User: The target is a DUF6471 domain-containing protein from Burkholderiaceae.

Target sequence: MLIPCALSDAAIRIQATSAALLRSELAQRGITYKMFAERLNERRPGAETETTIKLKMSRGSFQAAFLFECLDAIGAETVMVPVRTLLQEGR

Starting binder: MSRLAALDDLELESLPDSTIEISFEPDPDDPSVRIVRLTGRFRAGSDEPEITGSMRLRRGASSDALRRRADELMFALLERYVEFVLRARRR

Here is the predicted structure of the unmutated complex.
């Protein structure tokens, strides 16, 4: 409990980098946050709004499950991610 | 238990280039399920270990158990990466 700073810092870096990865994939595919929210809602009605997506992407702290759902929703079959990119968010 | 805490002792820009592949396959027996596979290809000298793990991602599901499994999958892969890096540096 009271040694969470080191683990918490690492977890924060991993979560924030997931947002950076997702922003890059959306940009490459020309998918706006509005279109993205619509895709997520098709899969799970009421899941997200354009506003909640913007908030998640701007300060990106979201779990791996959300990342996987998002990549599937945009039609990703395979995404190659350098591990260093996953560890370097916020530099 | 968690080797991610060792990240605070690492200079991130000196880490070797390594990749994680995130891939998605439909479950042939259940159209509501995707198989998410993570493959880490970690490079060091003449060896390039490959570590893989997978999980089922059910469309529309949102549960603490699903979120925990996704985090565990991602963290386990990254813990093996850190272990690999730390072993390589002890030479």
């Amino acid at each position: 409990m009271l040694i969470p700073c080191a683990l918490s810092d690492a977890a924060i870096r991993i979560q924030a980098t997931s947002a950076a990865l997702l922003r890059s994939e959306l940009a490459q595919r020309g998918i706006t946050y509005k279109m993205f929210a619509e895709r997520l809602n098709e899969r799970r009605p009421g899941a997200e709004t354009e506003t909640t997506i913007k908030l998640k992407m701007s300060r990106g702290s979201f779990q791996a499950a959300f990342l996987f759902e998002c990549l599937d929703a945009i039609g990703a079959e395979t995404v190659m991610v350098p591990v260093r990119t996953l560890l370097q968010e916020g530099r | 238990m968690s080797r991610l805490a060792a990240l605070d002792d690492l200079e991130l820009e000196s880490l070797p280039d390594s990749t994680i592949e995130i891939s998605f396959e439909p479950d042939p027996d259940d159209p509501s399920v995707r198989i998410v596979r993570l493959t880490g290809r970690f490079r060091a000298g003449s060896d390039e270990p490959e570590i893989t793990g997978s999980m089922r991602l059910r469309r529309g599901a949102s549960s603490d158990a699903l979120r925990r499994r996704a985090d565990e999958l991602m963290f386990a892969l990254l813990e093996r990466y850190v272990e690999f890096v730390l072993r390589a540096r002890r030479r």

Model: All structures and binding changes here are computational predictions, not experimental observations.

User: What does E13V/T19V/F42V do to the binder?

Model: It is predicted to be harmless but no improvement, so the starting design remains the baseline. In the binder's first strand, Val19 rests against target Met80 and Val81, which threonine only grazed. Binder positions 13 and 42 make little contact before or after. Elsewhere, new contacts with target Ala6 and Ala10 may offset lost packing on Leu87.

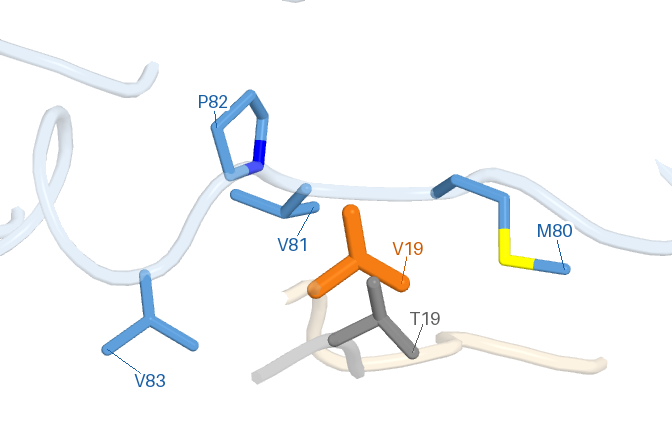
T19V beside target Met80, Val81, Pro82 and Val83, with the old side chain gray, the new one orange and target residues blue. Only one of the repeated predictions is pictured each time, with dashes for its possible hydrogen bonds; the text goes by what most predictions agree on, which may be fewer bonds.

User: How about V36F/R59K/L73W?

Model: This mutant scores below the baseline. The binder's loop residue Arg59 forms a salt bridge with target Asp72, which lysine fails to keep, and Trp73 finds no lasting partner. Binder Phe36 still meets target Phe68, but binder Met55 and Leu57 lose that ring, perhaps crowded away by their larger neighbor.

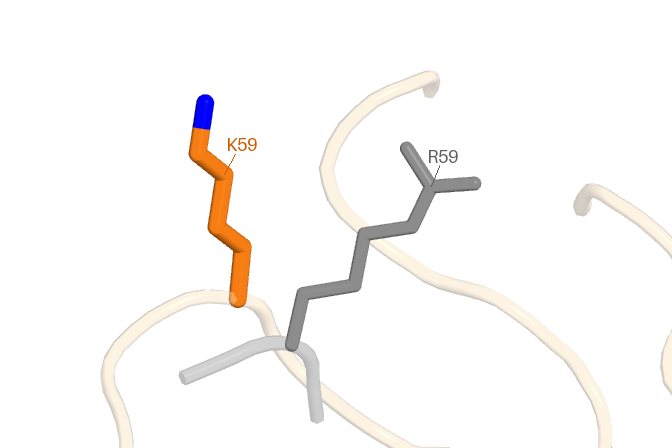
R59K, with the old binder laid onto the new pose.

User: And T19R/L73E?

Model: That pair is expected to hurt. Binder Arg19 lies against target Met80, but Glu73, in the binder's second helix, gives up leucine's light touch on target Phe68. Binder Ile22 also loses target Leu71. A charge may be unwelcome near this nonpolar patch, though neither edit is tested alone.

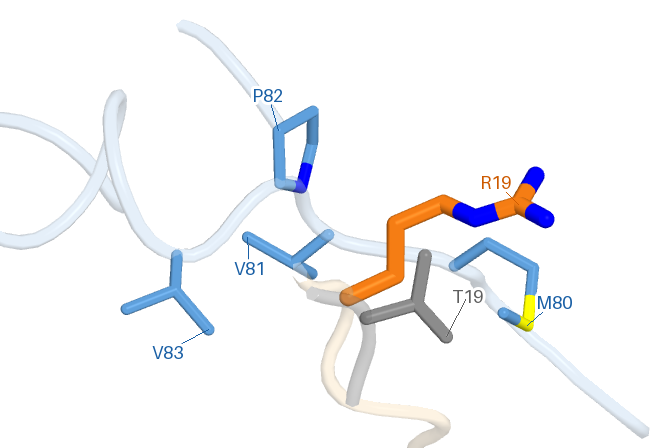
T19R with target Met80, Val81, Pro82 and Val83.

User: What happens with E13D/I22G?

Model: It is predicted to be severely damaging, and no reliable complex emerges. Binder Glu13 only brushes the target, whereas Ile22 nestles against target Phe68 and Leu71 and pairs its backbone with Val79. Glycine removes the side chain and favors strands poorly, making it the likelier cause.

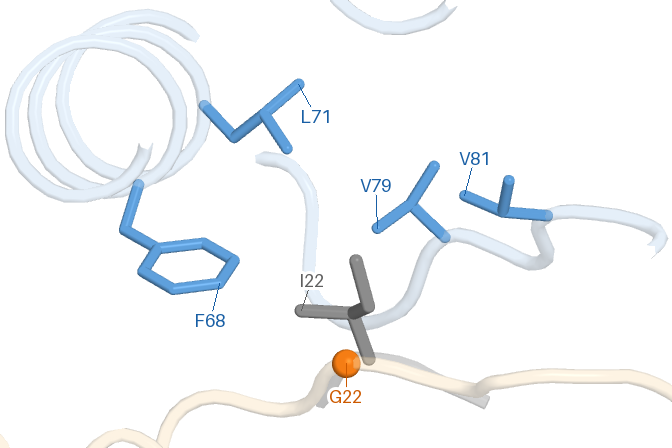
I22G with target Phe68, Leu71, Val79 and Val81.

User: How does L4F/I20L fare?

Model: It scores about level with the baseline and is not kept. Binder Leu20 retains the backbone hydrogen bond to target Val81 but loses isoleucine's packing on Val83. In a binder loop, Phe4 trades glancing contacts for packing on target Ala6. The preserved strand pairing may explain the tolerance.

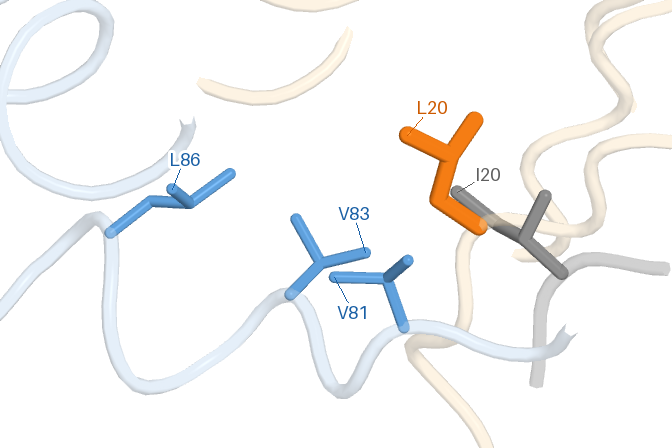
I20L with target Val81, Val83 and Leu86.

User: What about D8N/E21K?

Model: The pair is predicted to be tolerated, without a gain. Binder Asn8 loses aspartate's salt bridge to target Arg13, which therefore seems dispensable. Binder Lys21 lies on target Thr78 and Met80 just as glutamate did, suggesting that the side chain's carbon stem matters more there than its charge.

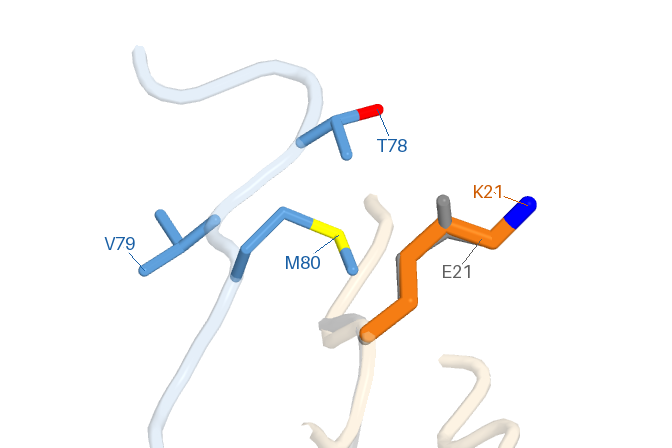
E21K with target Thr78, Val79 and Met80.

User: What comes of I22Q/V36A?

Model: This mutant is far inferior by the score and cannot be placed on the target with confidence. Both original side chains touch target Phe68. Glutamine brings a polar amide to that greasy site while alanine covers less of it, so both edits may contribute.

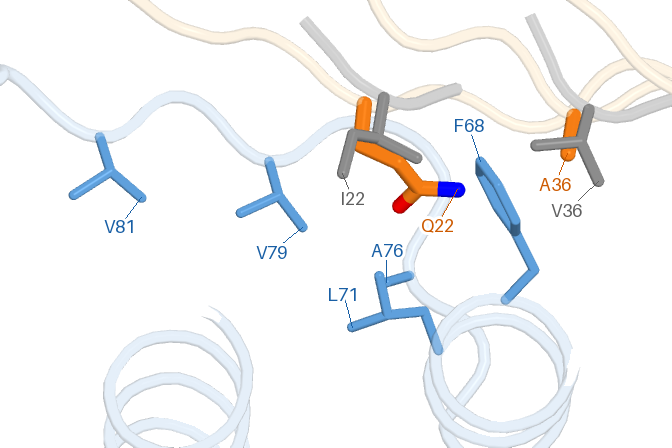
I22Q/V36A with target Phe68, Leu71, Ala76, Val79 and Val81.

User: And T19V/I20V?

Model: It is predicted to be harmless, leaving the baseline unchanged. Binder Val19 gains packing on target Met80, while binder Val20 keeps the backbone bond to target Val81 and swaps Val83 for Leu86. Valine's branched side chain suits strands, which may be why both fit.

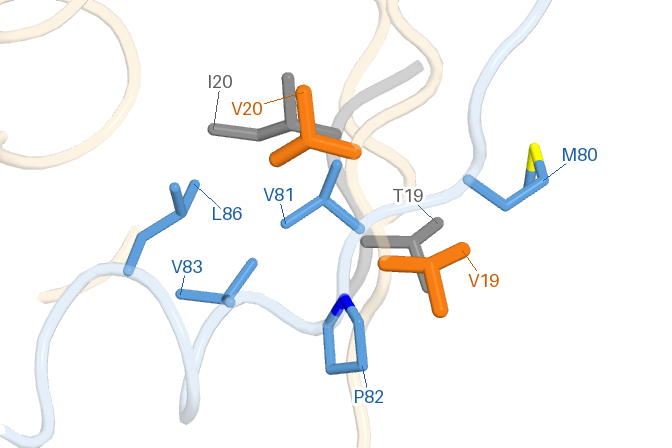
T19V/I20V with target Met80, Val81, Pro82, Val83 and Leu86.

User: What does I20V/D71G do?

Model: It scores above the starting design and becomes the baseline. Binder Val20 again reaches target Leu86. In the second helix, Gly71 gives up aspartate's hydrogen bond to the backbone of target Ala64, while binder Phe75 and Leu78 gain target Ala10 and Leu87, respectively. Removing the aspartate may let the helix settle differently. I20V makes little difference alongside T19V, which points toward D71G without isolating it.

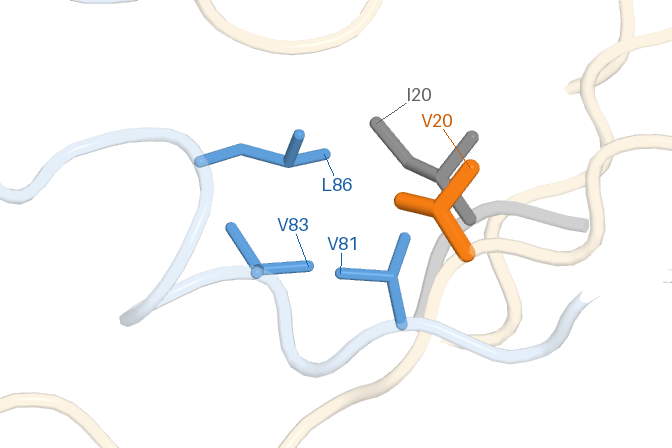
I20V with target Val81, Val83 and Leu86.

User: From there, how does L15Y/I22A/A70Y do?

Model: It is expected to hurt badly, with no dependable binding arrangement. Alanine removes most of binder Ile22's packing surface. Binder Ala70 sits against target Ala64, Ala65 and Phe68, where tyrosine may not fit. Binder Leu15 contributes a backbone bond to target Arg84, which tyrosine could in principle keep. The three effects cannot be separated.

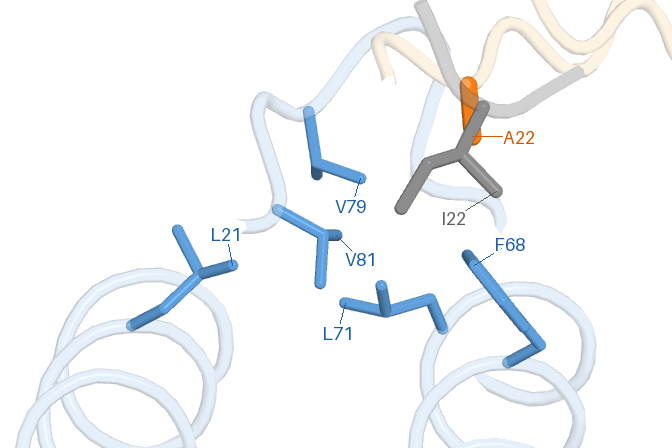
I22A with target Leu21, Phe68, Leu71, Val79 and Val81.

User: What about S14W/V36F/G60D?

Model: It scores far below the baseline. Binder Trp14 gains target Val83 and Leu87, but the binder shifts, and its Phe24 and Leu38 come off target Phe68. Binder Asp60 makes no lasting contact with target Arg43 or Arg44, which glycine skimmed. Both mutants containing V36F lose other contacts with target Phe68, suggesting that phenylalanine is too bulky here.

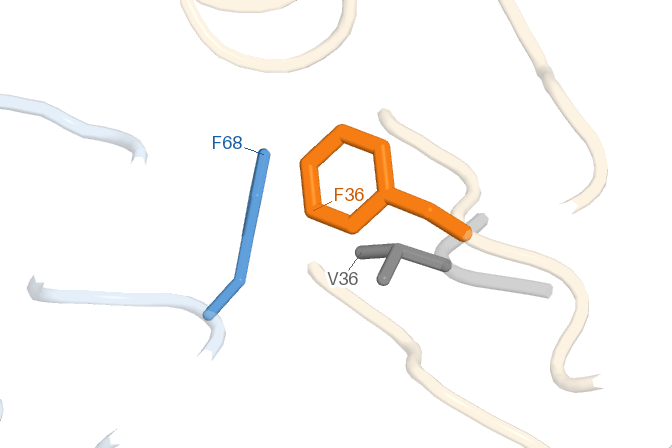
V36F with target Phe68.

User: How does E21W/I22Y compare?

Model: It is predicted to be very harmful. Binder Trp21 keeps target Thr78 and Met80 as partners. Binder Tyr22 retains its backbone bond and target Phe68, but exchanges Leu71 for Leu21 and Val81. Meanwhile, binder Phe75 loses target Ala10, and binder Leu78 loses target Leu86 and Leu87. The added bulk may be pushing the second helix away.

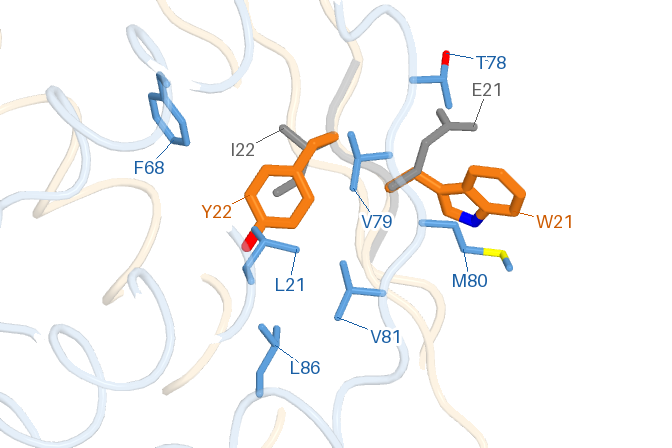
E21W/I22Y with target Leu21, Phe68, Thr78, Val79, Met80, Val81 and Leu86.

User: And T19I/P49I/S62D?

Model: This mutant is superior by the score, so all three edits join the baseline. Binder Ile19 packs against target Met80 and Pro82, where threonine met Val81. In a binder loop, Asp62 keeps serine's contact with target Arg44 and adds a salt bridge. Binder position 49 stays off the interface. Charge pairing and nonpolar packing are both plausible reasons, but no single edit can take the credit.

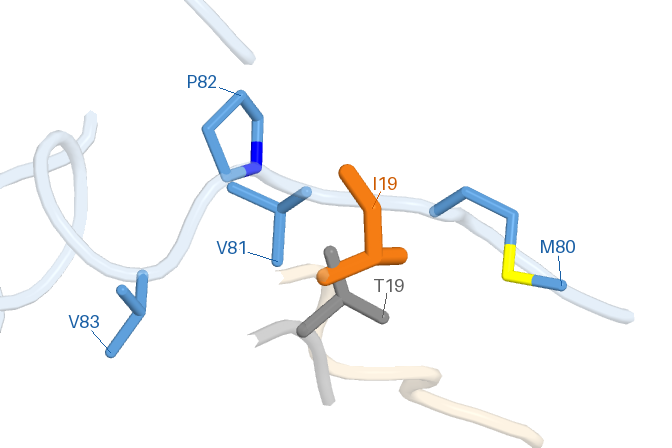
T19I with target Met80, Val81, Pro82 and Val83.

User: What happens with E21L/F24K/M55I?

Model: It is predicted to be highly damaging, and the complex can no longer be modelled confidently. Binder Phe24 spans target Phe68, Leu71 and Asp72, so replacing its ring with a charged chain is the leading suspect. M55I alters another partner of target Phe68, and E21L changes the side chain over target Thr78 and Met80, so either could add to the loss.

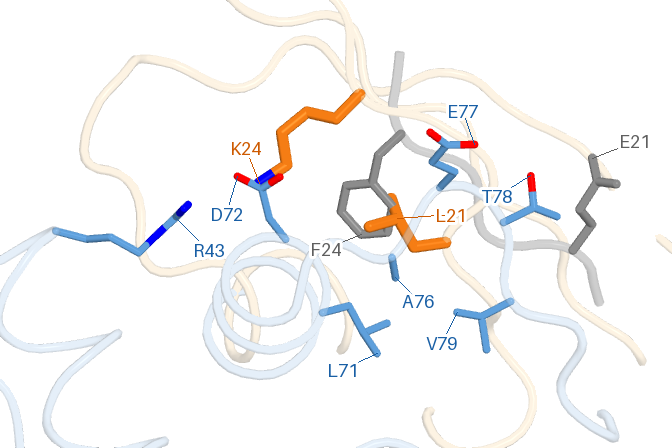
E21L/F24K laid onto the earlier design's pose, with target Arg43, Leu71, Asp72 and Ala76 through Val79.

User: How about S23R/L57P?

Model: The pair is expected to hurt greatly. Binder Arg23, like serine, only grazes target Glu77 and Thr78. In the binder's third strand, Pro57 loses leucine's contact with target Phe68, and Met55 lets go too, although binder Ile22 picks up that ring. Proline lacks a backbone amide hydrogen and may distort the strand.

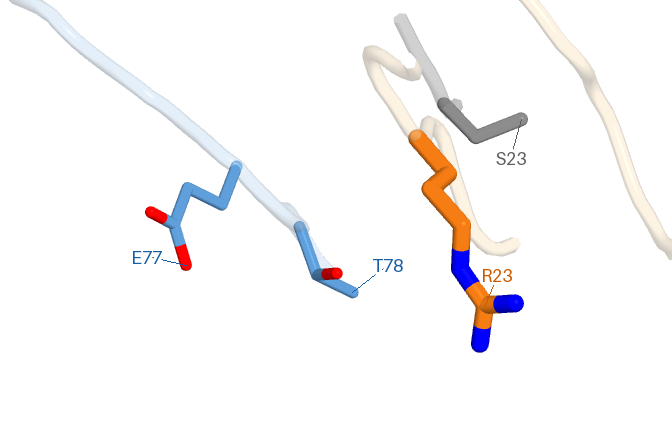
S23R with target Glu77 and Thr78.

User: What does E72D/A88V do?

Model: It is predicted to be tolerated but brings no advantage, so the baseline stands. Both positions lie in the binder's second helix and make no steady contact with the target before or after, which fits the lack of effect.

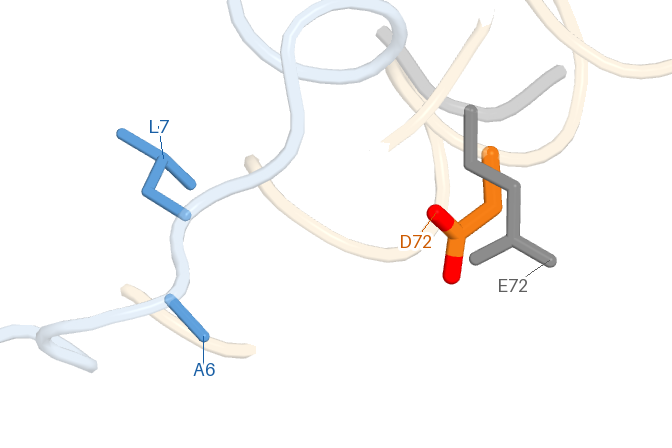
E72D with target Ala6 and Leu7.

User: Which design is best overall?

Model: The one carrying T19I/I20V/P49I/S62D/D71G, which scores above the start and has a confidently predicted interface.

Final binder: MSRLAALDDLELESLPDSIVEISFEPDPDDPSVRIVRLTGRFRAGSDEIEITGSMRLRRGADSDALRRRAGELMFALLERYVEFVLRARRR

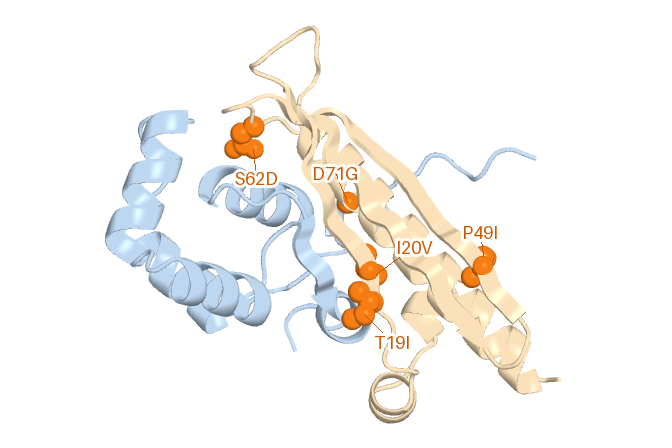
The whole final complex, with the target pale blue, the binder pale orange and side chains that differ from the start as orange spheres.

User: What does this target want from a binder?

Model: The predictions favor a binder strand whose positions 18, 20, 22 and 24 form backbone hydrogen bonds with target Val83, Val81, Val79 and Glu77. They also favor a closely fitted nonpolar cluster around target Phe68 and Leu71, built from binder Ile22, Phe24, Val36, Leu38, Met55, Leu57, Ala70 and Met74.

Around that core, the preferred binder has branched nonpolar residues at 19 and 20, aspartate at 62 facing target Arg44, and glycine at 71, though these arrive in combinations. Its Phe75 and Leu78 cover target Ile14, Leu86 and Leu87.

Judging from mutants with several edits each, the predictions favor avoiding tiny, polar or aromatic replacements for binder Ile22, charge at 24, large rings at 36 or 70, glutamate or tryptophan at 73, and proline at 57.